# Side-chain swaps in an antibody Fv against a Shewanella YchJ family protein

Target, a YchJ family protein from Shewanella: MMNPNIDPTRPCPCCSLKTYNDCCQPLHLGVKALNPEQLMRSRFSAFYLGLFAYLIDTHHKNYLFDLTQQTLSDGPQPHWLTLDVISSNVIGDQGTVTFQAWFRDNKSNALDAIHEYSNFIKENGRWYYTDGVQKDPVYPKRNALCVCGSSKKFKQCCL

Starting Fv, numbered sequentially along each chain: VH: QVQLVQSGAEVKKPGSSVKVSCKASGGTFETYAISWVRQAPGQGLEWMGRIFPLDGETNYAQKFQGRVTITADKSTSTAYMELSSLRSEDTAVYYCARLEYDIRSLLDLKHYWGQGTLVTVSS VL: DIQMTQSPSSVSASVGDRVTITCRASQGIDRALAWYQQTPGKAPKLLIYAASSLYSGVPSRFSGSGSGTDFTLTISSLQPEDFATYYCQQYYSSERTFGPGTKVDIK

The predicted pose of the binder on its target:
């Protein structure tokens, strides 16, 4: 599962402000997520880093249908930018996370986001992603920080 | 925008074979499974099998094992279902269907159906 | 293979009625169950998956419940466009199977 070329001291792709080895890497190596937000962050990092087996293993089996690791690895690969976790909630063995995951389309290079209200369930002590509701992207205002991670204003970077 | 467009209606004699095509548009043909479902007149839905176009792996319903062959041609983005040794009870509308995840939407589920192909088996 | 049954085979109902359809599997299938709607002359369309999750764009008057072997589809207030045939389908095994269908007719 682990890609040997991933620098464990790099900033974690999930934008938690921790290093990879102190954030998502333990989950990618088998540590259970404590809550839905942690699982969601680890799944974004897995998309970013191409850890497709992890994505299949953390997706609940009743929601997979025909999705396989090969389906993911051979599909289109967006240029992932940043993750903005907006909110999360846990009630018993059910949880939700709302987020925007920013990317550029690999064909058009257009800036876009996945804005999703995602559902999670805990089963046998382990959290799984199930499904989500897609929402329209909410783009930053012109003078807000750009979503590419550059620390520039949106109007002077990706607008 | 995935669209599944099937070949036209066919009339066949008992004992012959039919091959129905399902052309996918949208540029992700080989990534996801394509399933085949049939429906005889006035009857329910009947799952026949599926193919994973990337590697050609298939699964067939036991009822059709030995008579159905599902294939895919990546160069034309087309899946095929061939049913041999046709009988009158094989008269049905044959559908292709595709369940797809949009990777750009972190696995948003999309489900598509072809328009159906009527196959009539008559002596 | 996993056999699926549905009850009732048909139901006559009026706009505004609550309609309940049941589906049974011959063995446990966890929550790996989908519900499809089909109007005459059209391809089926997905309503519910994982026993209770609504597919995108499906009205909230549709709901599903159950696990294991017994499952229910409920339409809380029947609308004119809901007169159709409803099929359950298990996807627990690689060999998928449909139930025989339940026709919802105008009373």
């Amino acid at each position: 599962m682990m890609n040997p070329n991933i620098d464990p001291t790099r900033p974690c792709p999930c934008c938690s402000l921790k290093t990879y080895n102190d954030c998502c890497q333990p989950l990618h190596l088998g540590v259970k997520a404590l809550n839905p937000e942690q699982l969601m962050r680890s799944r974004f990092s897995a998309f970013y880093l191409g850890l497709f087996a992890y994505l299949i293993d953390t997706h609940h089996k009743n929601y997979l249908f025909d999705l396989t690791q090969q389906t993911l690895s051979d599909g289109p690969q967006p240029h992932w930018l940043t993750l903005d976790v907006i909110s999360s909630n846990v009630i018993g063995d059910q949880g939700t996370v709302t987020f925007q995951a920013w990317f550029r389309d690999n064909k058009s290079n257009a800036l876009d986001a996945i804005h999703e209200y995602s559902n999670f369930i805990k089963e046998n002590g382990r959290w799984y992603y199930t499904d989500g509701v897609q929402k329209d992207p909410v783009y930053p205002k012109r003078n807000a920080l750009c979503v590419c991670g550059s620390s520039k204003k949106f109007k002077q970077c990706c607008l | 925008q995935v669209q599944l467009v099937q070949s036209g209606a066919e009339v066949k004699k008992p004992g012959s074979s039919v091959k129905v095509s399902c052309k996918a548009s949208g540029g992700t043909f080989e990534t996801y499974a394509i399933s085949w479902v049939r429906q005889a007149p006035g009857q329910g839905l009947e799952w026949m099998g599926r193919i994973f176009p990337l590697d050609g792996e298939t699964n067939y319903a036991q009822k059709f094992q030995g008579r159905v062959t599902i294939t895919a041609d990546k160069s034309t983005s087309t899946a095929y279902m061939e049913l041999s040794s046709l009988r009158s009870e094989d008269t049905a509308v044959y559908y292709c269907a595709r369940l797809e995840y949009d990777i750009r939407s972190l696995l948003d589920l999309k489900h598509y159906w072809g328009q159906g192909t009527l196959v009539t088996v008559s002596s | 293979d996993i056999q699926m049954t549905q009850s009732p085979s048909s139901v006559s109902a009026s706009v505004g009625d609550r309609v309940t359809i049941t589906c049974r599997a011959s063995q446990g299938i966890d929550r790996a169950l989908a519900w499809y709607q089909q109007t005459p002359g059209k391809a089926p369309k997905l309503l519910i998956y994982a026993a209770s999750s609504l597919y995108s764009g499906v009205p909230s008057r549709f709901s599903g419940s159950g696990s294991g072997t017994d499952f229910t589809l409920t339409i809380s207030s029947l609308q004119p466009e809901d007169f159709a045939t409803y099929y359950c389908q298990q996807y627990y095994s690689s060999e998928r199977t449909f139930g025989p269908g339940t026709k919802v007719d105008i009373k």

All structures and binding outcomes here were computed, and experiments might show something different.

## Heavy L106K + light R31I

Heavy L106K + light R31I made a poorer predicted binder than the starting Fv, which remained the parent sequence. Heavy Leu106 had nestled among target Phe47, Trp80, Phe99 and Ile114, whereas light Arg31 only grazed target Asn62. The variant could not be placed reliably, plausibly because that hydrophobic pocket would bury lysine's charge.

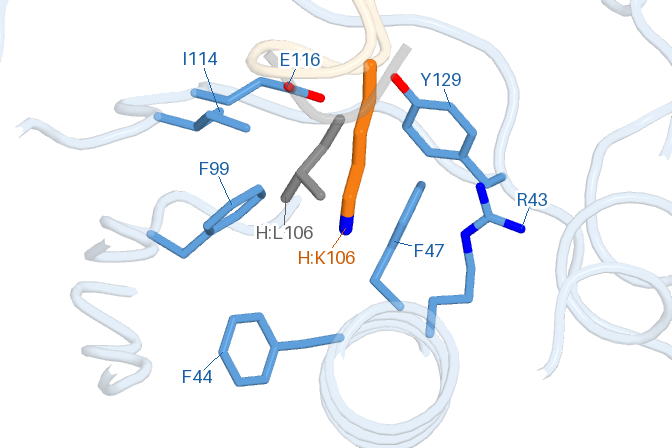
Heavy L106K, with the old side chain gray, the new one orange and target residues, including Phe47, Phe99 and Ile114, blue. Each close-up shows one of several predicted models, with close polar atoms joined by dashes; the description keeps to bonds found in a majority of the models.

## Heavy L54F + R104L + L107R + light A50V

This round, heavy L54F + R104L + L107R + light A50V, gave a poorer predicted binder with no dependable pose. In the parent sequence, heavy Arg104 formed a salt bridge with target Asp105, and heavy Leu107 touched target Phe47 and Leu67. Heavy Leu54 met target Gln70, and light Ala50 met target Tyr63. Arginine beside nonpolar residues was one possible cause.

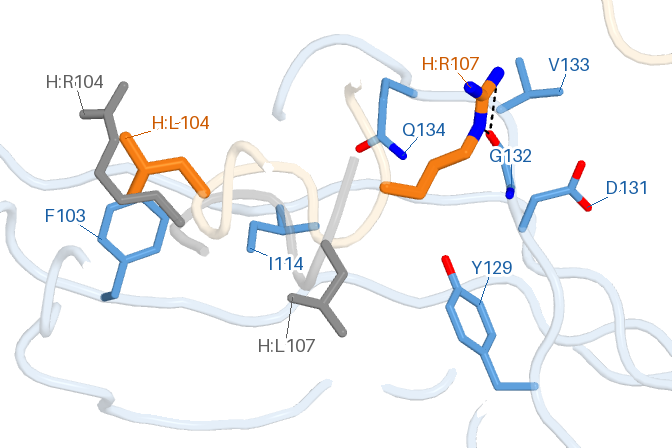
Heavy L107R + R104L near target Phe103, Ile114, Tyr129 and Asp131.

## Heavy D55L + Y101F

Heavy D55L + Y101F yielded a better predicted binder and became the parent sequence. Heavy Phe101 gave up tyrosine's hydrogen bonding to the target backbone at Tyr63 and Leu64, but kept its packing against Leu64 and Leu67 and added Phe65. The hydroxyl therefore seemed dispensable. Heavy position 55 made no lasting contact either way, while the heavy Leu106 backbone gained a hydrogen bond to target Tyr129.

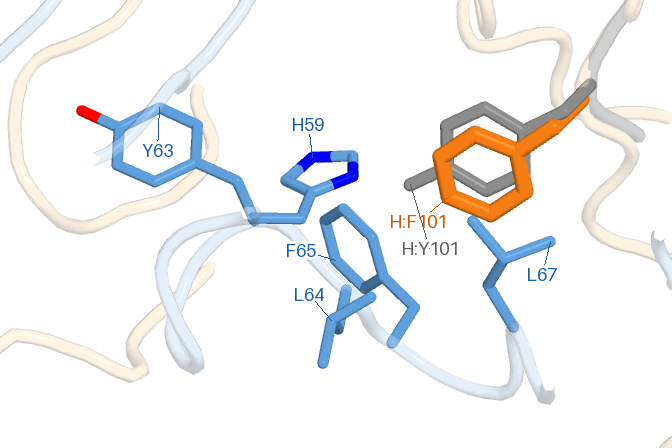
Heavy Y101F beside target Tyr63, Leu64, Phe65 and Leu67.

## Light D30T + Y49M

With light D30T + Y49M, the Fv was a much poorer predicted binder, and its placement was uncertain. Light Asp30 had paired with target Lys61, despite lying near the like-charged Glu123. Light Tyr49 had rested against target Tyr63 and Phe65 and hydrogen-bonded to Asp131. Losing the charge, the ring or its hydroxyl could each have mattered.

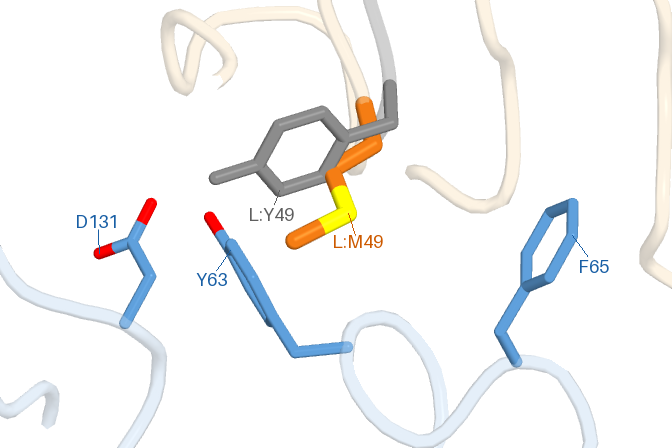
Light Y49M with target Tyr63, Phe65 and Asp131.

## Heavy F101I + light Y91L

Heavy F101I + light Y91L produced a much poorer predicted binder. Both original rings had contacted target Phe65, and light Tyr91 had also hydrogen-bonded to the backbone of target Asn62. No reliable complex emerged, suggesting that smaller aliphatic groups could not replace one or both rings.

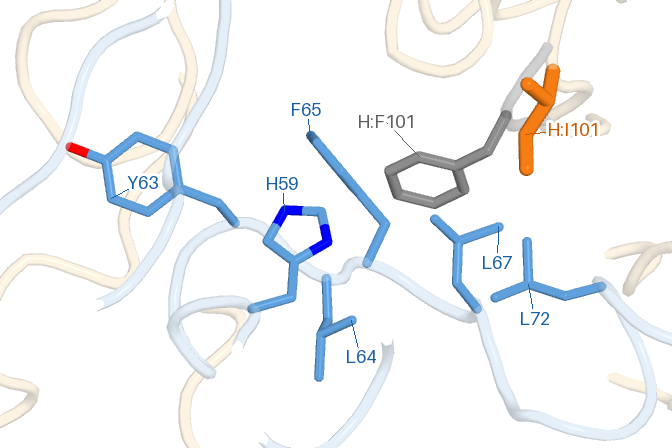
Heavy F101I near target Leu64, Phe65 and Leu67.

## Heavy R104I + L107K

The swaps heavy R104I + L107K gave a poorer predicted binder. Heavy Ile104 reached target Pro78, Trp80 and Ile114, but lacked arginine's salt bridges to Asp105 and Asp112. Heavy Lys107 left leucine's site at target Phe47, His59, Leu67 and Leu72 for Glu116, Asp131 and Gly132. It formed no salt bridge there, so the lost hydrophobic packing may have gone uncompensated.

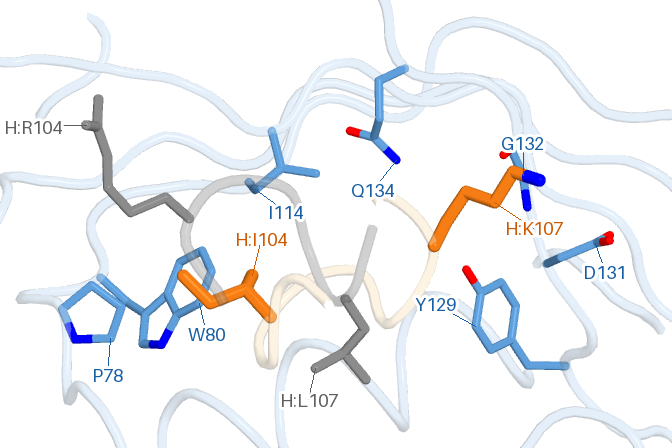
Heavy L107K + R104I near target Trp80, Ile114 and Asp131, with the old binder overlaid on the new pose.

## Heavy F29Y + R104T + S105A + L106F

Heavy F29Y + R104T + S105A + L106F was a better predicted binder, and all four swaps were carried forward. Heavy Phe106 lost leucine's contact with target Trp80 but added Met40 and Phe44, perhaps filling the pocket more completely. Heavy Tyr29 reached target Pro76, and the heavy Ala105 backbone hydrogen-bonded to target Gln134. Heavy Thr104 lay against target Pro78 and Phe103, so arginine's salt bridges appeared nonessential.

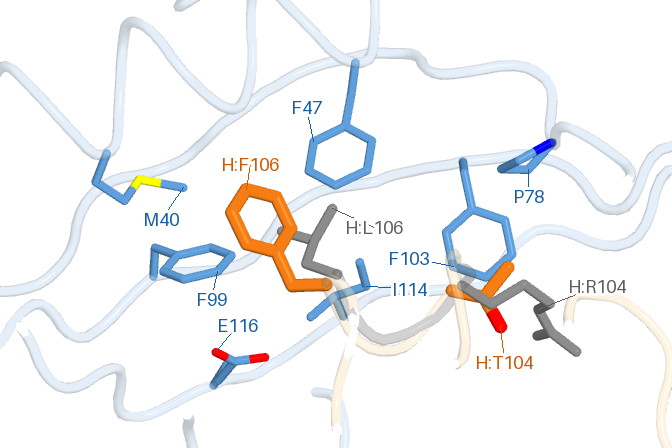
Heavy L106F + R104T among target Met40, Phe47, Pro78 and Phe103.

## Heavy F101G + L109A

Heavy F101G + L109A left a much poorer predicted binder whose pose was unresolved. Heavy Phe101 had covered target Leu64, Phe65 and Leu67, with heavy Leu109 also against Phe65. Trimming both probably uncovered this hydrophobic patch, and glycine may have loosened the binder's loop.

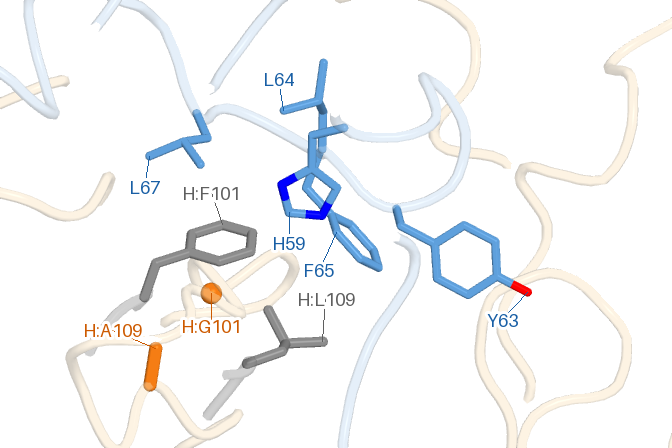
Heavy F101G + L109A, overlaid on the earlier pose, beside target Leu64, Phe65 and Leu67.

## Heavy I103P + L107M

Combining heavy I103P + L107M gave a poorer predicted binder. Both positions lost target Phe47: heavy Pro103 moved to target Pro76, and heavy Met107 to target His59 and Tyr129. Heavy Phe106 also lost target Met40, suggesting an unfavorable shift along heavy CDR3.

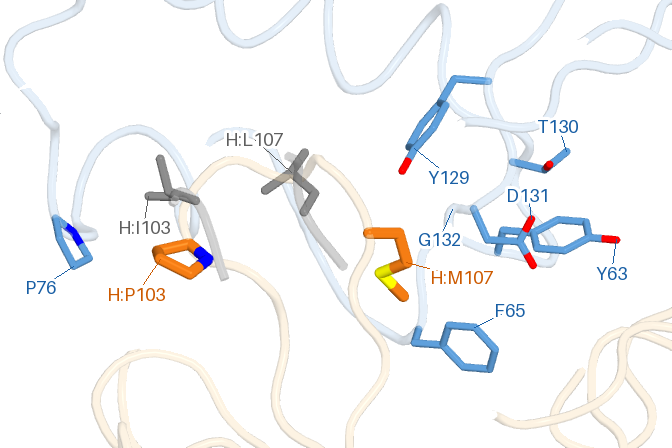
Heavy L107M + I103P near target Phe65, Pro76 and Tyr129.

## Heavy T31I + L54I

Heavy T31I + L54I made a better predicted binder, which became the parent sequence. Heavy position 31 traded packing and a hydrogen bond at target Thr71 for packing against Gly75 and Pro76, a surface that may suit a nonpolar side chain. Heavy position 54 stayed against target Asp74. Some packing disappeared elsewhere, so the contacts explained the gain only partly.

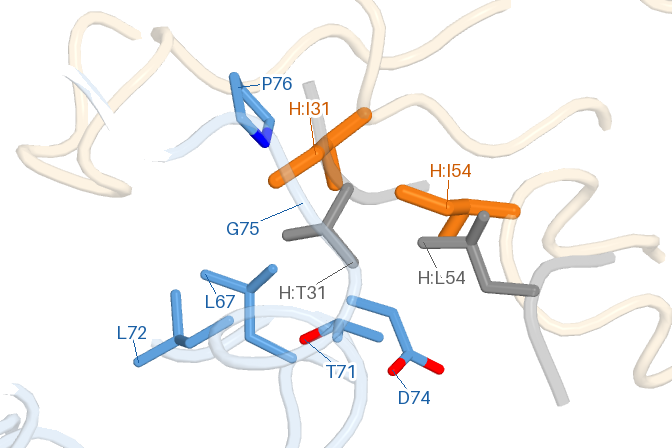
Heavy T31I + L54I with target Thr71, Asp74, Gly75 and Pro76.

## Heavy Y29N + light S53E

After heavy Y29N + light S53E, the Fv was a much poorer predicted binder and could not be positioned with confidence. Heavy Tyr29 had only brushed target Gln134, while light Ser53 hydrogen-bonded to target Tyr63. Glutamate might have been repelled by nearby target Asp131, but these sparse contacts did not account for so large a drop.

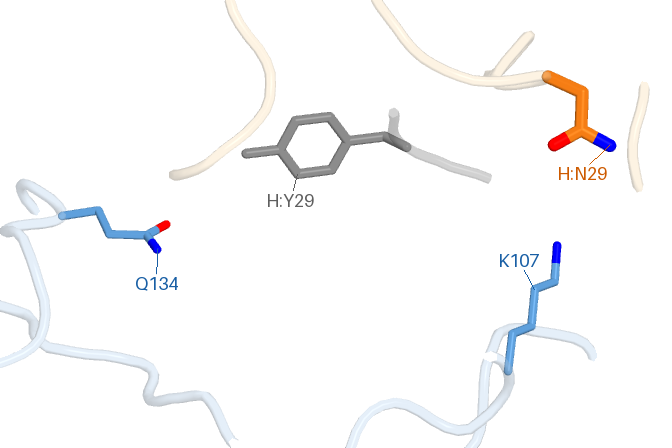
Heavy Y29N, overlaid on the earlier pose, near target Lys107 and Gln134.

## Heavy I54E + T104P + light R31Y + A32G

Heavy I54E + T104P + light R31Y + A32G resulted in a much poorer predicted binder. Heavy Glu54 kept only marginal contact with target Asp74, consistent with charge repulsion. Heavy Pro104 lost threonine's contacts with target Phe47 and Trp80 while gaining Phe103. Light Tyr31 leaned on target Asn62 without the earlier backbone hydrogen bond, and light position 32 remained peripheral.

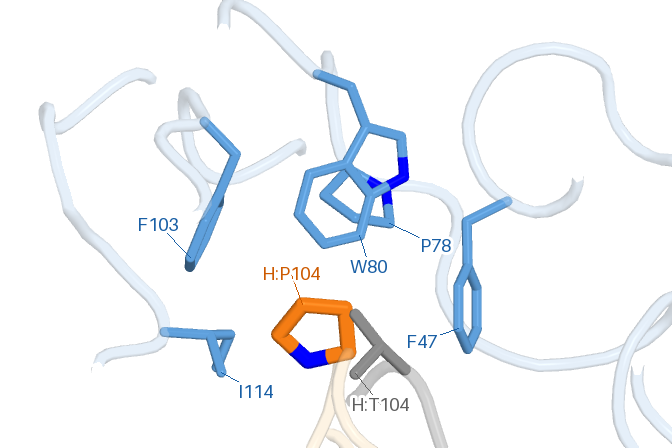
Heavy T104P among target Phe47, Trp80, Phe103 and Ile114.

## Heavy L55R + L107P

The heavy L55R + L107P variant was a poorer predicted binder, despite a new salt bridge between heavy Arg55 and target Asp74. Heavy Leu107 had touched target Phe65 and Asp131, and its backbone had hydrogen-bonded to target Tyr129 and Gly132. Proline merely rested against Tyr129, and its lack of an amide hydrogen may have contributed.

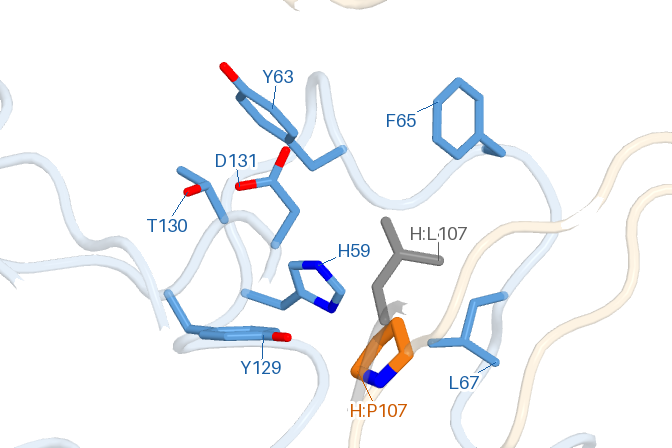
Heavy L107P beside target Phe65, Tyr129 and Asp131.

## Heavy I103V + light R96G

Heavy I103V + light R96G gave a comparable predicted binder, and the parent sequence was retained. Heavy position 103 shifted from target Pro76 and Phe103 to Phe47, and light Gly96 lost arginine's salt bridge to target Asp66. New contacts, including a hydrogen bond from heavy Asp108 to the target Gly132 backbone, may have offset that loss.

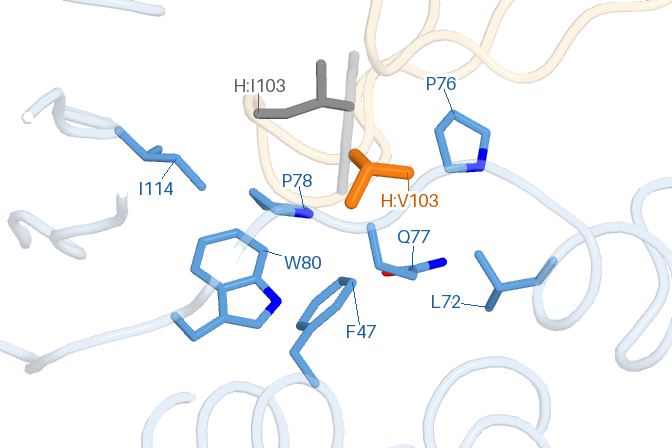
Heavy I103V near target Phe47, Pro76 and Pro78.

## Heavy F52H + F101V + F106Y + L109W

Together, heavy F52H + F101V + F106Y + L109W made a much poorer predicted binder with no trustworthy pose. Heavy Phe52 had contacted target Asp66, Leu67 and Thr71, heavy Phe101 and Leu109 had shared target Phe65, and heavy Phe106 had met target Phe47, Phe99 and Glu116. Lost aromatic packing, a buried hydroxyl and crowding by tryptophan were all possible causes.

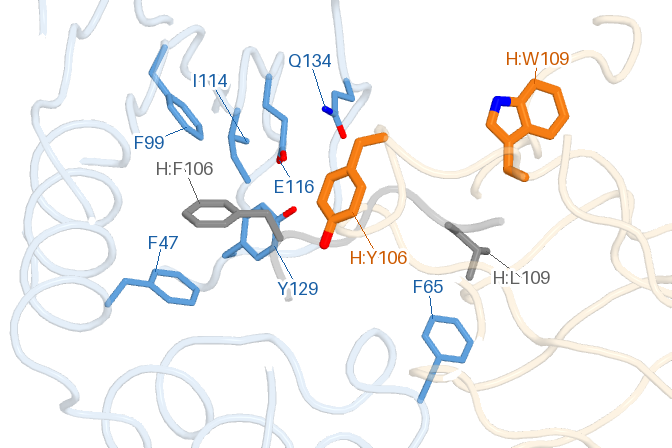
Heavy F106Y + L109W, overlaid on the earlier pose, with target Phe47, Phe65 and Phe99.

## Heavy D108T + L109I

Heavy D108T + L109I produced a better predicted binder and was kept. Heavy Asp108 had lain against target Gln134, whereas threonine hydrogen-bonded to target Tyr129 and the Gly132 backbone. A neutral hydroxyl may suit this region, which includes the acidic Asp131. Heavy Ile109 preserved the contact with target Phe65, and heavy Phe106 regained target Phe44 and Ile114.

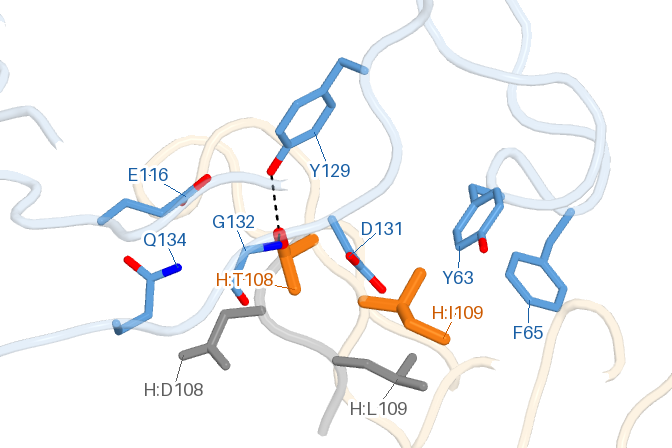
Heavy D108T + L109I beside target Phe65, Tyr129 and Gly132.

## Heavy F29Y + T31I + L54I + D55L + Y101F + R104T + S105A + L106F + D108T + L109I

The best design combined these swaps with an unchanged light chain and was a much better predicted binder than the starting Fv.

Final sequence: VH: QVQLVQSGAEVKKPGSSVKVSCKASGGTYEIYAISWVRQAPGQGLEWMGRIFPILGETNYAQKFQGRVTITADKSTSTAYMELSSLRSEDTAVYYCARLEFDITAFLTIKHYWGQGTLVTVSS VL: DIQMTQSPSSVSASVGDRVTITCRASQGIDRALAWYQQTPGKAPKLLIYAASSLYSGVPSRFSGSGSGTDFTLTISSLQPEDFATYYCQQYYSSERTFGPGTKVDIK

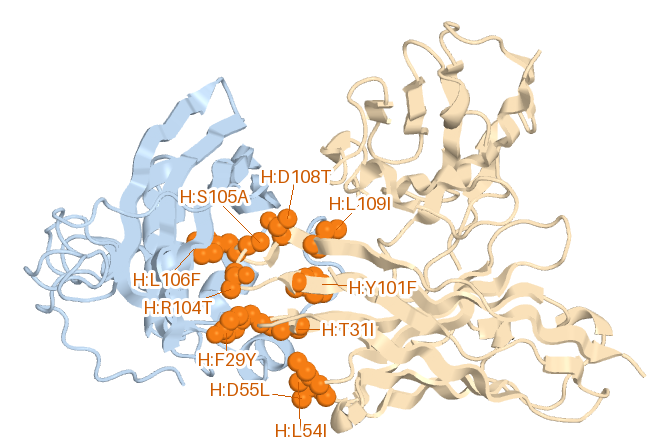
The whole final complex, with the target pale blue, the binder pale orange and side chains that differ from the start as orange spheres.

The predictions favored a largely hydrophobic heavy CDR3 covering two target surfaces. Heavy Phe106 occupied the pocket around target Met40, Phe44, Phe47, Trp80, Phe99 and Ile114, flanked by heavy Ile103 and Leu107. Target Phe65 was surrounded by aromatic heavy Phe101, light Tyr49 and light Tyr91, and by aliphatic heavy Leu99 and Ile109.

Around these, the favored heavy chain had small neutral residues at 104, 105 and 108, aliphatic ones at 31, 54 and 55, and Tyr29 hydrogen-bonded to target Asp105. Light Asp30, Arg31 and Arg96 paired with target Lys61, Glu123 and Asp66, respectively, although the last pairing appeared expendable.

The predictions disfavored variants with positive charge at heavy 106 or 107, proline within heavy CDR3, glutamate near target acids, or no ring at heavy 101, light 49 or light 91. Because every round combined swaps, these single-position preferences remained inferences.